# Nanobody substitutions against a JAB domain-containing protein

The target is a JAB domain-containing protein: MWKQEAEKHFQGCKPAEGCGLLAEKDGKEFFWPCKNLASHLDVEITFAIDPLDYAACEDSGAEVLAVIHSHVEGGAEPSEADKKNCRIFMLDWYIYSIQDDNWHYMETELC

The starting nanobody, numbered sequentially along its chain: EVQLVESGGGLVQAGGSLRLSCVASGITIDNQYMAWYRQPPGNERDWVATIIGDSTLYADSVKGRFTVSRDNAKNTLYLQMNSLEPEDTATYYCWDFAGNIWGQGTLVTVSS

Predicted complex (target, then binder):
């Protein structure tokens, strides 16, 4: 299940937020781990998916379904930055709260 | 079809400046997620800068020296490079999220 793989990746990214993609190939969904280019010290951008990882996912022939990232502290509710990025990426959005061990989902149309 | 064309590279002395351009066609770059990467001779491609909407992020090695910006009227992404050092020598590529496409690259050579 892709959520368990995502949670493992996010634990390894601390203290920074982790990120990745929900992807699909041949009818199967999977987690595609990505490098977060932002550090926990950056103010305006809390995470930024490395373009190389995004490109590699699409070049593998997978379809990107959603962006996934973690909150290290606090709940899974999207920040204003998360909502803005959801609108820019035009993809569905998942957030995992490491602190609360729960998920939040946003459809791209509701951003 | 979506295309990105980089230009503005060349030979420059250390301490100098260059501005790279990435002209997009087939898409509008307004508000888009775009990035600059570079590939030093004989090395892997390295991230340089990202722009997402109005927000920017830079690799530590270029922070304070390089500035990414866009001009929506010209559909062009820029990389202003100041205080250039020999280790900035590389082929510079732009990338666009929406098209998932790279340009052909433009070579920057910084001599001491």

All structures and outcomes here are computed predictions, not measurements.

## 1. F97L

Phe97, in the nanobody's CDR3, rests against target Tyr54 and Phe89. What does leucine do in its place?

Prediction: The substitution is predicted to be beneficial, and this mutant becomes the reference. Leu97 keeps both aromatic partners, while binder Ile52 gains target Ala48 and binder Asn100 leaves target Tyr54. A smaller hydrophobic side chain may fit more easily beside these rings.

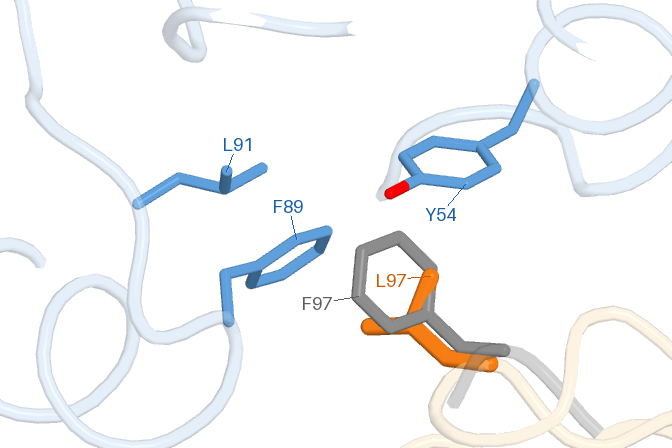
F97L near target Tyr54 and Phe89, with the old side chain gray, the new one orange and target residues blue. Dashes in these pictures mark polar contacts in a single prediction; the text counts only contacts that most of the models share.

## 2. L57Y

Leu57 in CDR2 lies against target Leu37, Ala38 and Asp42. How does tyrosine compare?

Prediction: The modelled interaction gets weaker. Tyr57 trades those partners for target Leu41, and binder Ser55 loses target Ile45. The rigid ring probably cannot settle where leucine does.

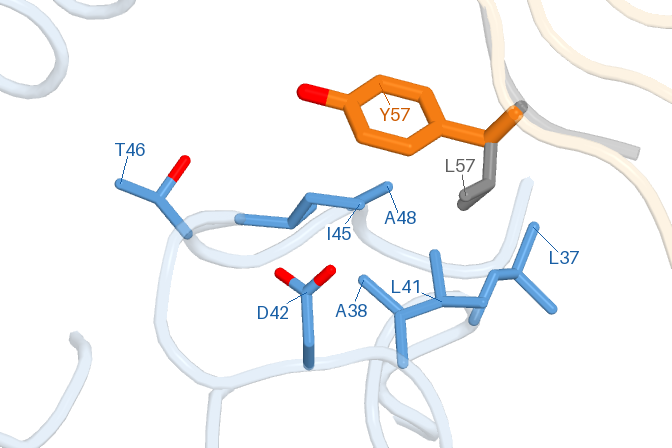
L57Y beside the target loop residues Leu37, Ala38, Leu41 and Asp42.

## 3. N31Y

Asn31 in CDR1 contacts target Ile88. What follows from placing an aromatic ring here?

Prediction: The change is predicted to be neutral, and the reference stays. Tyr31 only grazes Ile88, so its larger surface apparently goes unused.

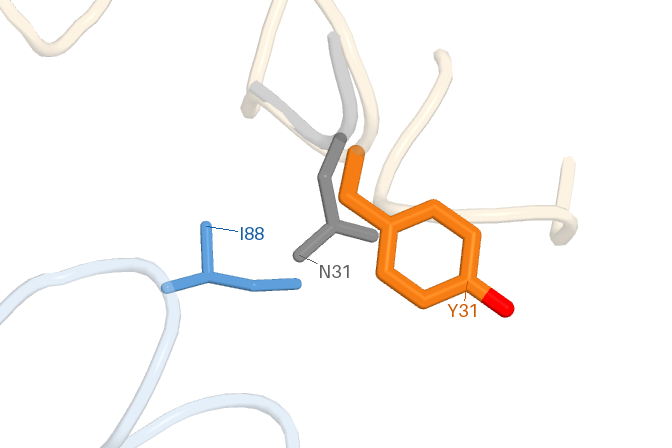
N31Y with target Ile88.

## 4. I52E/A98Y

Ile52 in CDR2 touches target Ala48 and Ile88, while Ala98 in CDR3 has no stable partner. How do glutamate and tyrosine fare?

Prediction: Predicted binding is improved, and both substitutions enter the reference. Glu52 retains Ile88 but not Ala48, and Tyr98 brushes target Met90. Binder Trp47 and Leu57 now reach target Leu41, and Leu57 also meets target Val43. Closer packing on this hydrophobic loop may explain the gain, though this mutant cannot separate the two substitutions.

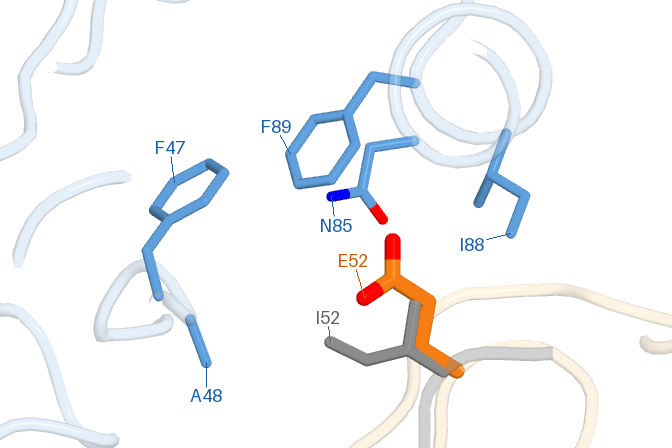
I52E near target Ala48, Asn85, Ile88 and Phe89.

## 5. G53I/S55G/T56I

In CDR2, Gly53 skims target Lys84 and Ile88, while Ser55 and Thr56 skim target Ile45. What happens when all three change?

Prediction: The predicted effect is negative. Ile53 presses against Lys84 and Ile88, while positions 55 and 56 remain peripheral. Binder Asp54 forms a salt bridge to Lys84, and binder Glu52 and Leu57 reach Ile45, but Glu52 leaves Ile88. The new contacts do not explain the decline; a distorted CDR2 is one possibility.

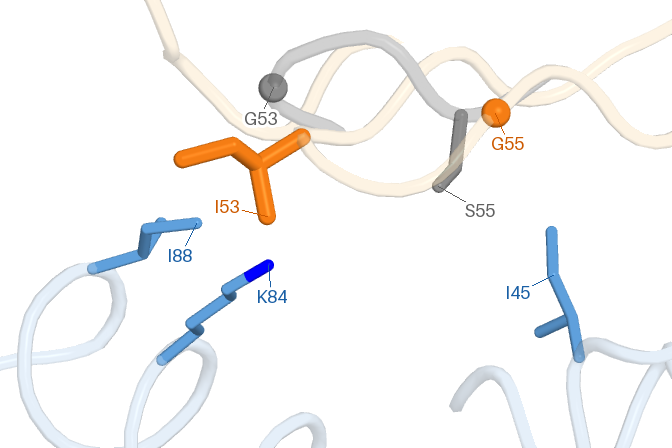
G53I and S55G with target Ile45, Lys84 and Ile88.

## 6. G53P

Gly53 lies at the edge of target Lys84 and Ile88. What does proline alone do here?

Prediction: The modelled interaction gets much weaker, and no reliable binding arrangement emerges. Glycine allows backbone angles that proline forbids, and this CDR2 turn may depend on them.

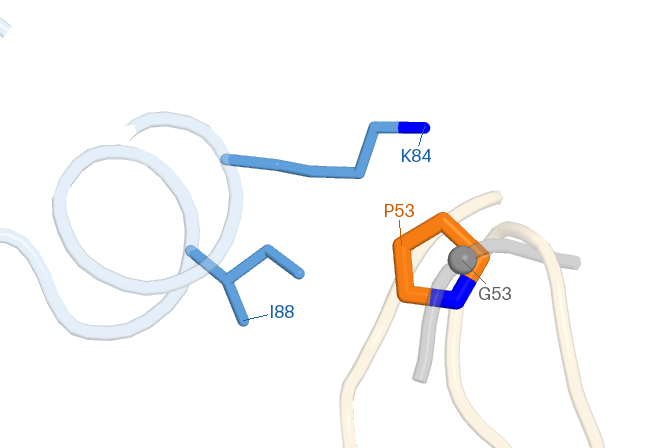
G53P with target Lys84 and Ile88.

## 7. N31Y

In the present reference, Asn31 only brushes target Ile88. How does tyrosine behave in this background?

Prediction: This time the substitution is predicted to be deleterious. Tyr31 is just as marginal against Ile88, so the contacts offer no explanation. The same substitution can evidently fare differently as its surroundings change.

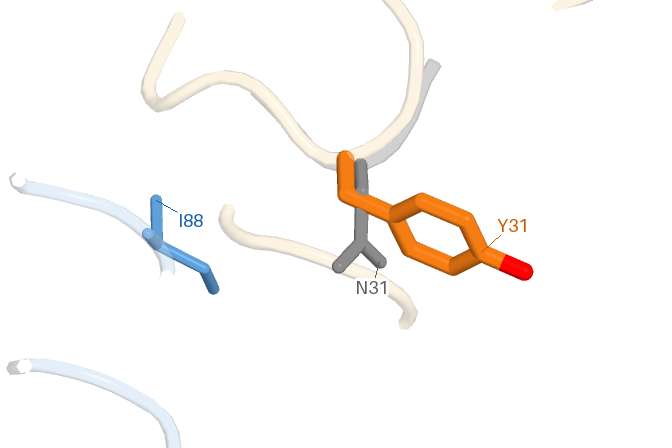
N31Y beside target Ile88.

## 8. S55I/W95V/N100H

Ser55 grazes target Ile45. In CDR3, Trp95 rests on target Pro51, and Asn100 touches target Ala55 and hydrogen-bonds to target Glu58. What is the effect of replacing them together?

Prediction: Predicted binding is sharply reduced, and the nanobody cannot be placed with confidence. Valine may leave a gap where tryptophan covered Pro51, but no substitution is tested alone here.

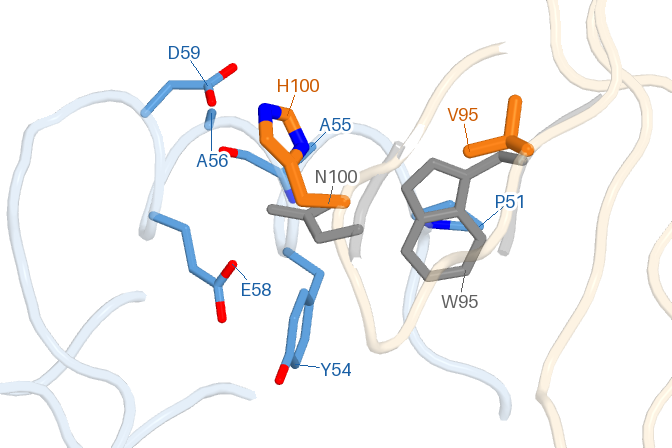
N100H and W95V, overlaid on the reference pose, near target Pro51, Tyr54, Ala55 and Glu58.

## 9. E52M/L57M/N100Y

Glu52 contacts target Ile88, Leu57 covers target Leu37, Ala38, Leu41 and Val43, and Asn100 bonds to target Glu58. How do two methionines and a tyrosine compare?

Prediction: The predicted effect is strongly negative, leaving the complex uncertain. Flexible methionine may fit the loop less snugly than leucine, and tyrosine may be too long to bond to Glu58. Their separate effects are unknown.

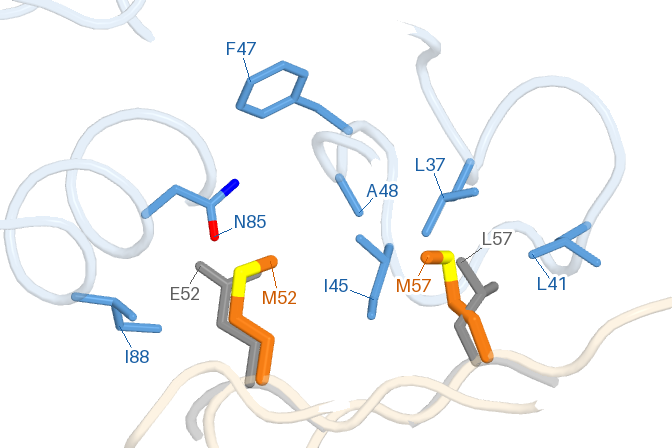
L57M and E52M near target Leu37, Leu41, Ala48 and Ile88.

## 10. Y33R/E52G/G53P

Tyr33 in CDR1 hydrogen-bonds to the backbone of target Ile49 and leans on target Phe89. Glu52 and Gly53 sit by target Ile88. What results from arginine, glycine and proline?

Prediction: The combination is predicted to be highly deleterious, with no dependable docking. G53P is already damaging alone, so little can be inferred about the others, although arginine brings a charge into largely hydrophobic surroundings.

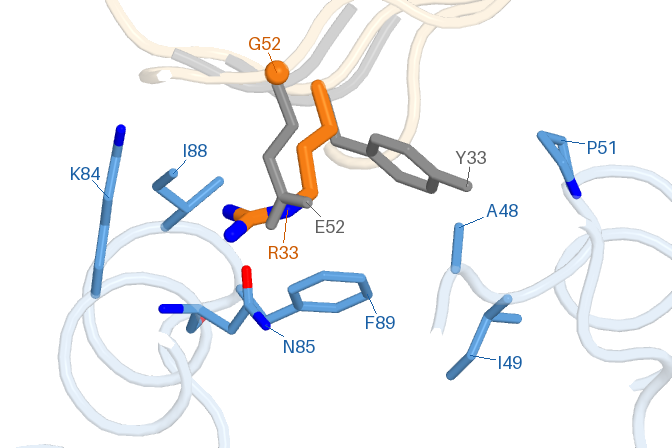
Y33R and E52G, overlaid on the reference pose, near target Ile49, Pro51, Ile88 and Phe89.

## 11. Y33F/E52P/Y98W

Tyr33 bonds to the backbone of target Ile49, Glu52 touches target Ile88, and Tyr98 skims target Met90. What happens with a different ring at each position?

Prediction: The modelled interaction gets far weaker, and its geometry is unresolved. Phenylalanine lacks the hydroxyl needed for the Ile49 bond, but proline could also disturb CDR2, and tryptophan adds bulk.

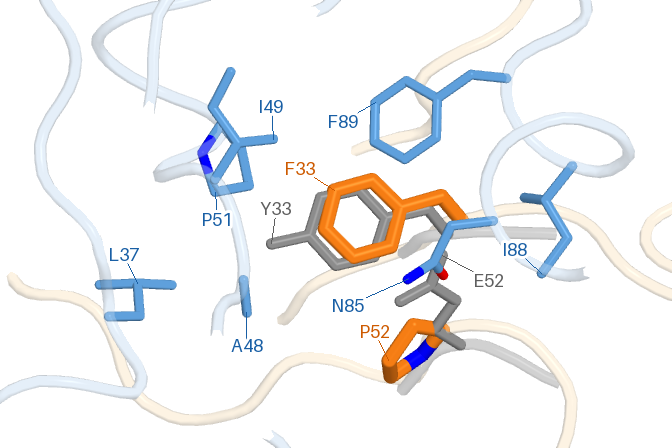
Y33F and E52P near target Ala48, Ile49, Ile88 and Phe89.

## 12. Y33Q/S55T/L97A

Tyr33 and Leu97 share target Phe89, Leu97 also meets target Tyr54, and Ser55 brushes target Ile45. How does the interface respond to glutamine, threonine and alanine?

Prediction: Predicted binding is greatly reduced, without a trustworthy model of the complex. Removing both the ring and the leucine probably strips hydrophobic cover from Phe89.

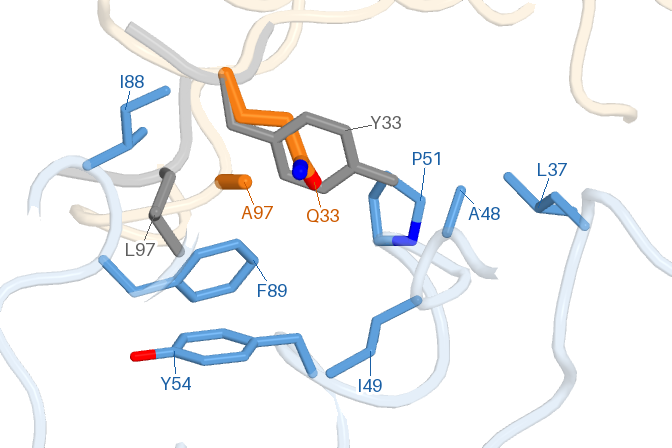
Y33Q and L97A, overlaid on the reference pose, near target Ile49, Tyr54 and Phe89.

## 13. Y33W/L57P/Y58R

Tyr33 contacts target Ile49 and Phe89, Leu57 covers the loop around target Leu41, and Tyr58 in CDR2 grazes that same leucine. What do these three substitutions bring?

Prediction: The predicted effect is markedly negative, and no convincing arrangement appears. Tryptophan cannot reproduce the position of tyrosine's hydroxyl, and proline may disrupt the CDR2 strand. Any of the three could contribute.

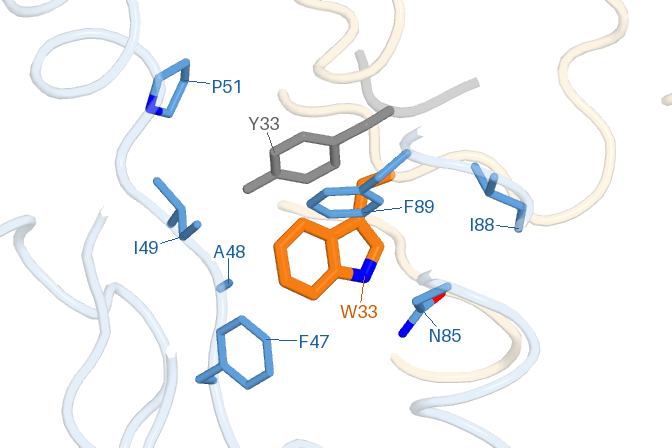
Y33W near target Ile49, Pro51 and Phe89.

## 14. Y33I/D54I

Tyr33 bonds to target Ile49 and touches target Phe89, while Asp54 in CDR2 lightly contacts target Lys84. How does isoleucine serve at both sites?

Prediction: The pair is predicted to be strongly deleterious, leaving the nanobody's placement in doubt. Isoleucine supplies neither a hydroxyl for the Ile49 backbone nor a negative charge near Lys84, and either loss may matter.

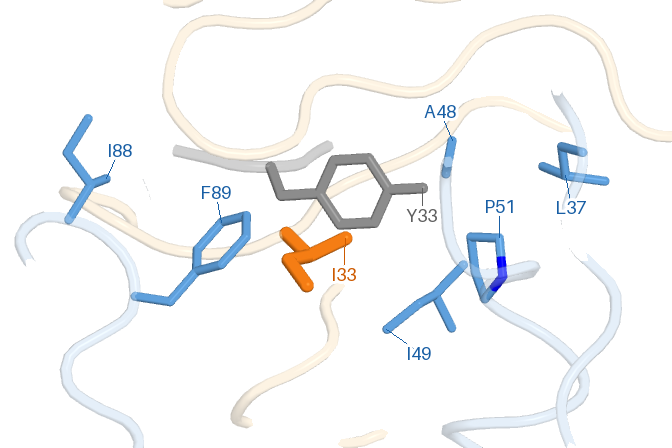
Y33I near target Ile49, Pro51 and Phe89.

## 15. N100Q

Asn100 touches target Ala55 and hydrogen-bonds to target Glu58. What does lengthening it by one carbon do?

Prediction: The modelled interaction gets weaker. Gln100 still touches Glu58 but loses the hydrogen bond and the Ala55 contact. The amide is the same, so its placement is probably what matters.

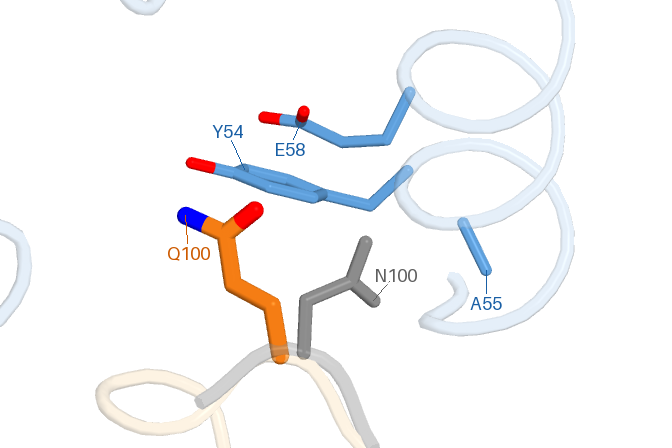
N100Q with target Tyr54, Ala55 and Glu58.

## 16. N31Y/Q32S/N100H

Asn31 skims target Ile88, its CDR1 neighbor Gln32 has no lasting partner, and Asn100 contacts target Ala55 and bonds to target Glu58. How does this combination fare?

Prediction: Predicted binding is greatly improved, and all three substitutions join the reference. His100 keeps the Glu58 hydrogen bond, though not the Ala55 contact, while Tyr31 and Ser32 only brush Ile88. Binder Tyr33 now nestles against target Ile49, binder Ala35 meets target Pro51, and framework Tyr37 bonds to the backbone of target Leu52.

The center of the interface seems to seat more closely. N31Y alone never helps, which points to Ser32, His100 or an effect of the combination.

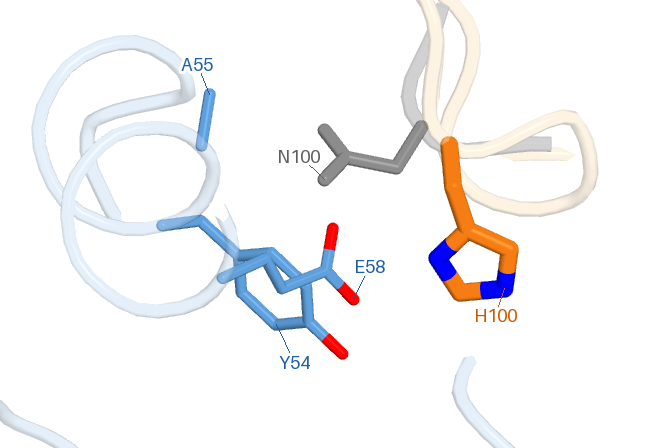
N100H with target Tyr54, Ala55 and Glu58.

## 17. E52I

Glu52 rests against target Ile88. What happens when the original isoleucine returns?

Prediction: The predicted effect is negative. Ile52 still touches Ile88, and binder Ser55 and Leu57 gain target Ile45 and Asp42, respectively. However, Leu57 loses target Leu41 and Val43, and binder Ala35 loses target Pro51. This isolated change supports a role for Glu52 in mutant 4, perhaps through positioning CDR2.

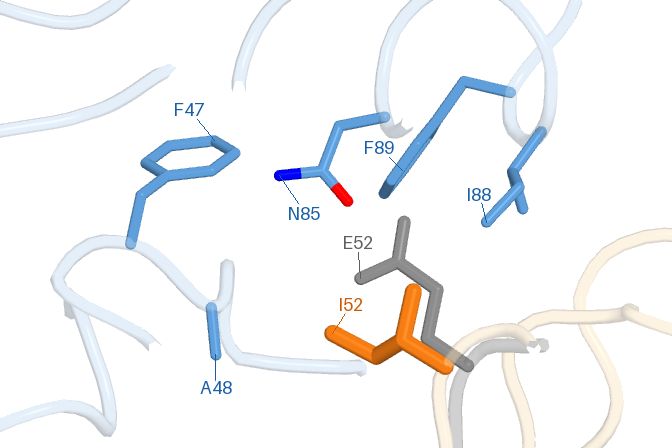
E52I near target Ala48, Asn85, Ile88 and Phe89.

## 18. Y31P/Y58V

Tyr31 and Tyr58 make only glancing contact with target Ile88 and Leu41, respectively. What is the effect of smaller side chains?

Prediction: Predicted binding is essentially unchanged, and the reference is retained. Pro31 sits against Ile88, while Val58 remains peripheral to Leu41. Neither ring appears essential.

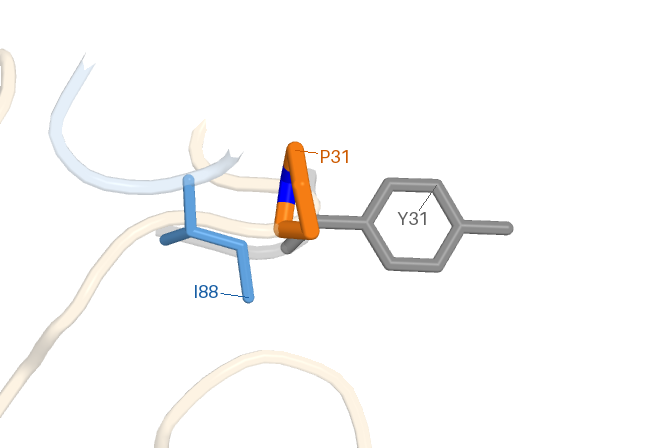
Y31P with target Ile88.

## 19. Y33V/L97F

Tyr33 bonds to target Ile49 and now lies against target Pro51 as well as Phe89. Leu97 contacts target Tyr54 and Phe89. What do valine and the original phenylalanine do together?

Prediction: The modelled interaction gets much weaker, with no reliable complex. Phe97 is less favorable than leucine in mutant 1 but permits docking in the starting design, so losing the ring and hydroxyl of Tyr33 is the likelier main cause.

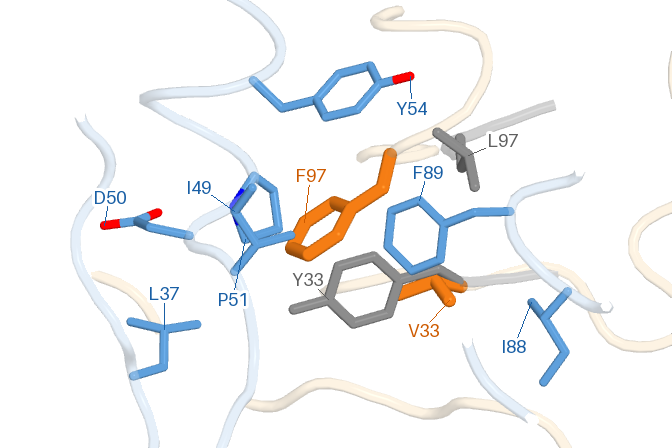
Y33V and L97F, overlaid on the reference pose, near target Ile49, Pro51, Tyr54 and Phe89.

## The resulting design

The best design is mutant 16, which carries N31Y/Q32S/I52E/F97L/A98Y/N100H. Its interface is modelled with confidence, and its predicted binding is much better than that of the starting nanobody.

Its sequence: EVQLVESGGGLVQAGGSLRLSCVASGITIDYSYMAWYRQPPGNERDWVATIEGDSTLYADSVKGRFTVSRDNAKNTLYLQMNSLEPEDTATYYCWDLYGHIWGQGTLVTVSS

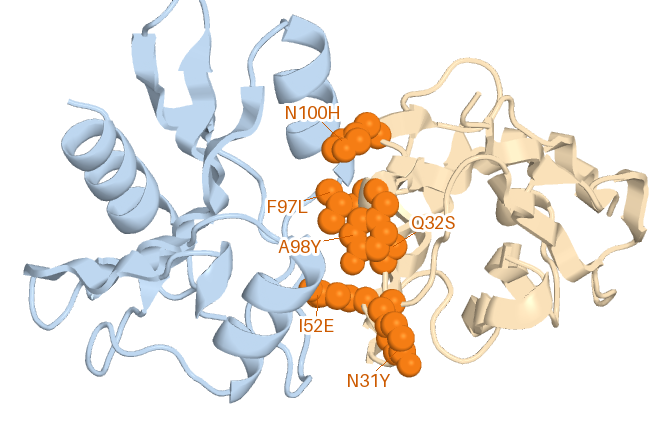
The final complex, with the target pale blue, the binder pale orange and side chains that differ from the start as orange spheres.

## What this target wants

The predictions favor a largely hydrophobic interface held by well-placed hydrogen bonds. At its center, binder Tyr33 bonds to the target Ile49 backbone and covers Pro51 and Phe89. Every mutant replacing it fares far worse, although all carry other substitutions. Binder Tyr37 bonds to target Asp50 and the Leu52 backbone, while binder Ala35, Trp95 and Trp102 supply nonpolar surface along the target helix from Pro51 to Ala55.

Around this center, the predictions favor leucine over aromatic rings at binder position 97, facing target Tyr54 and Phe89, and at 57, which joins binder Trp47 on the target's Leu37 to Val43 loop. Binder position 52 prefers glutamate to isoleucine. Position 100 suits a side chain that can hydrogen-bond to target Glu58, as histidine and asparagine do. In the final model, binder Tyr98 also bonds to the target Ile88 backbone and rests on Met90.

Binder positions 31 and 58 appear more tolerant. The predictions argue against replacing Tyr33, putting proline at 53 or glutamine at 100, and assuming that a bulkier or more hydrophobic side chain will fit better.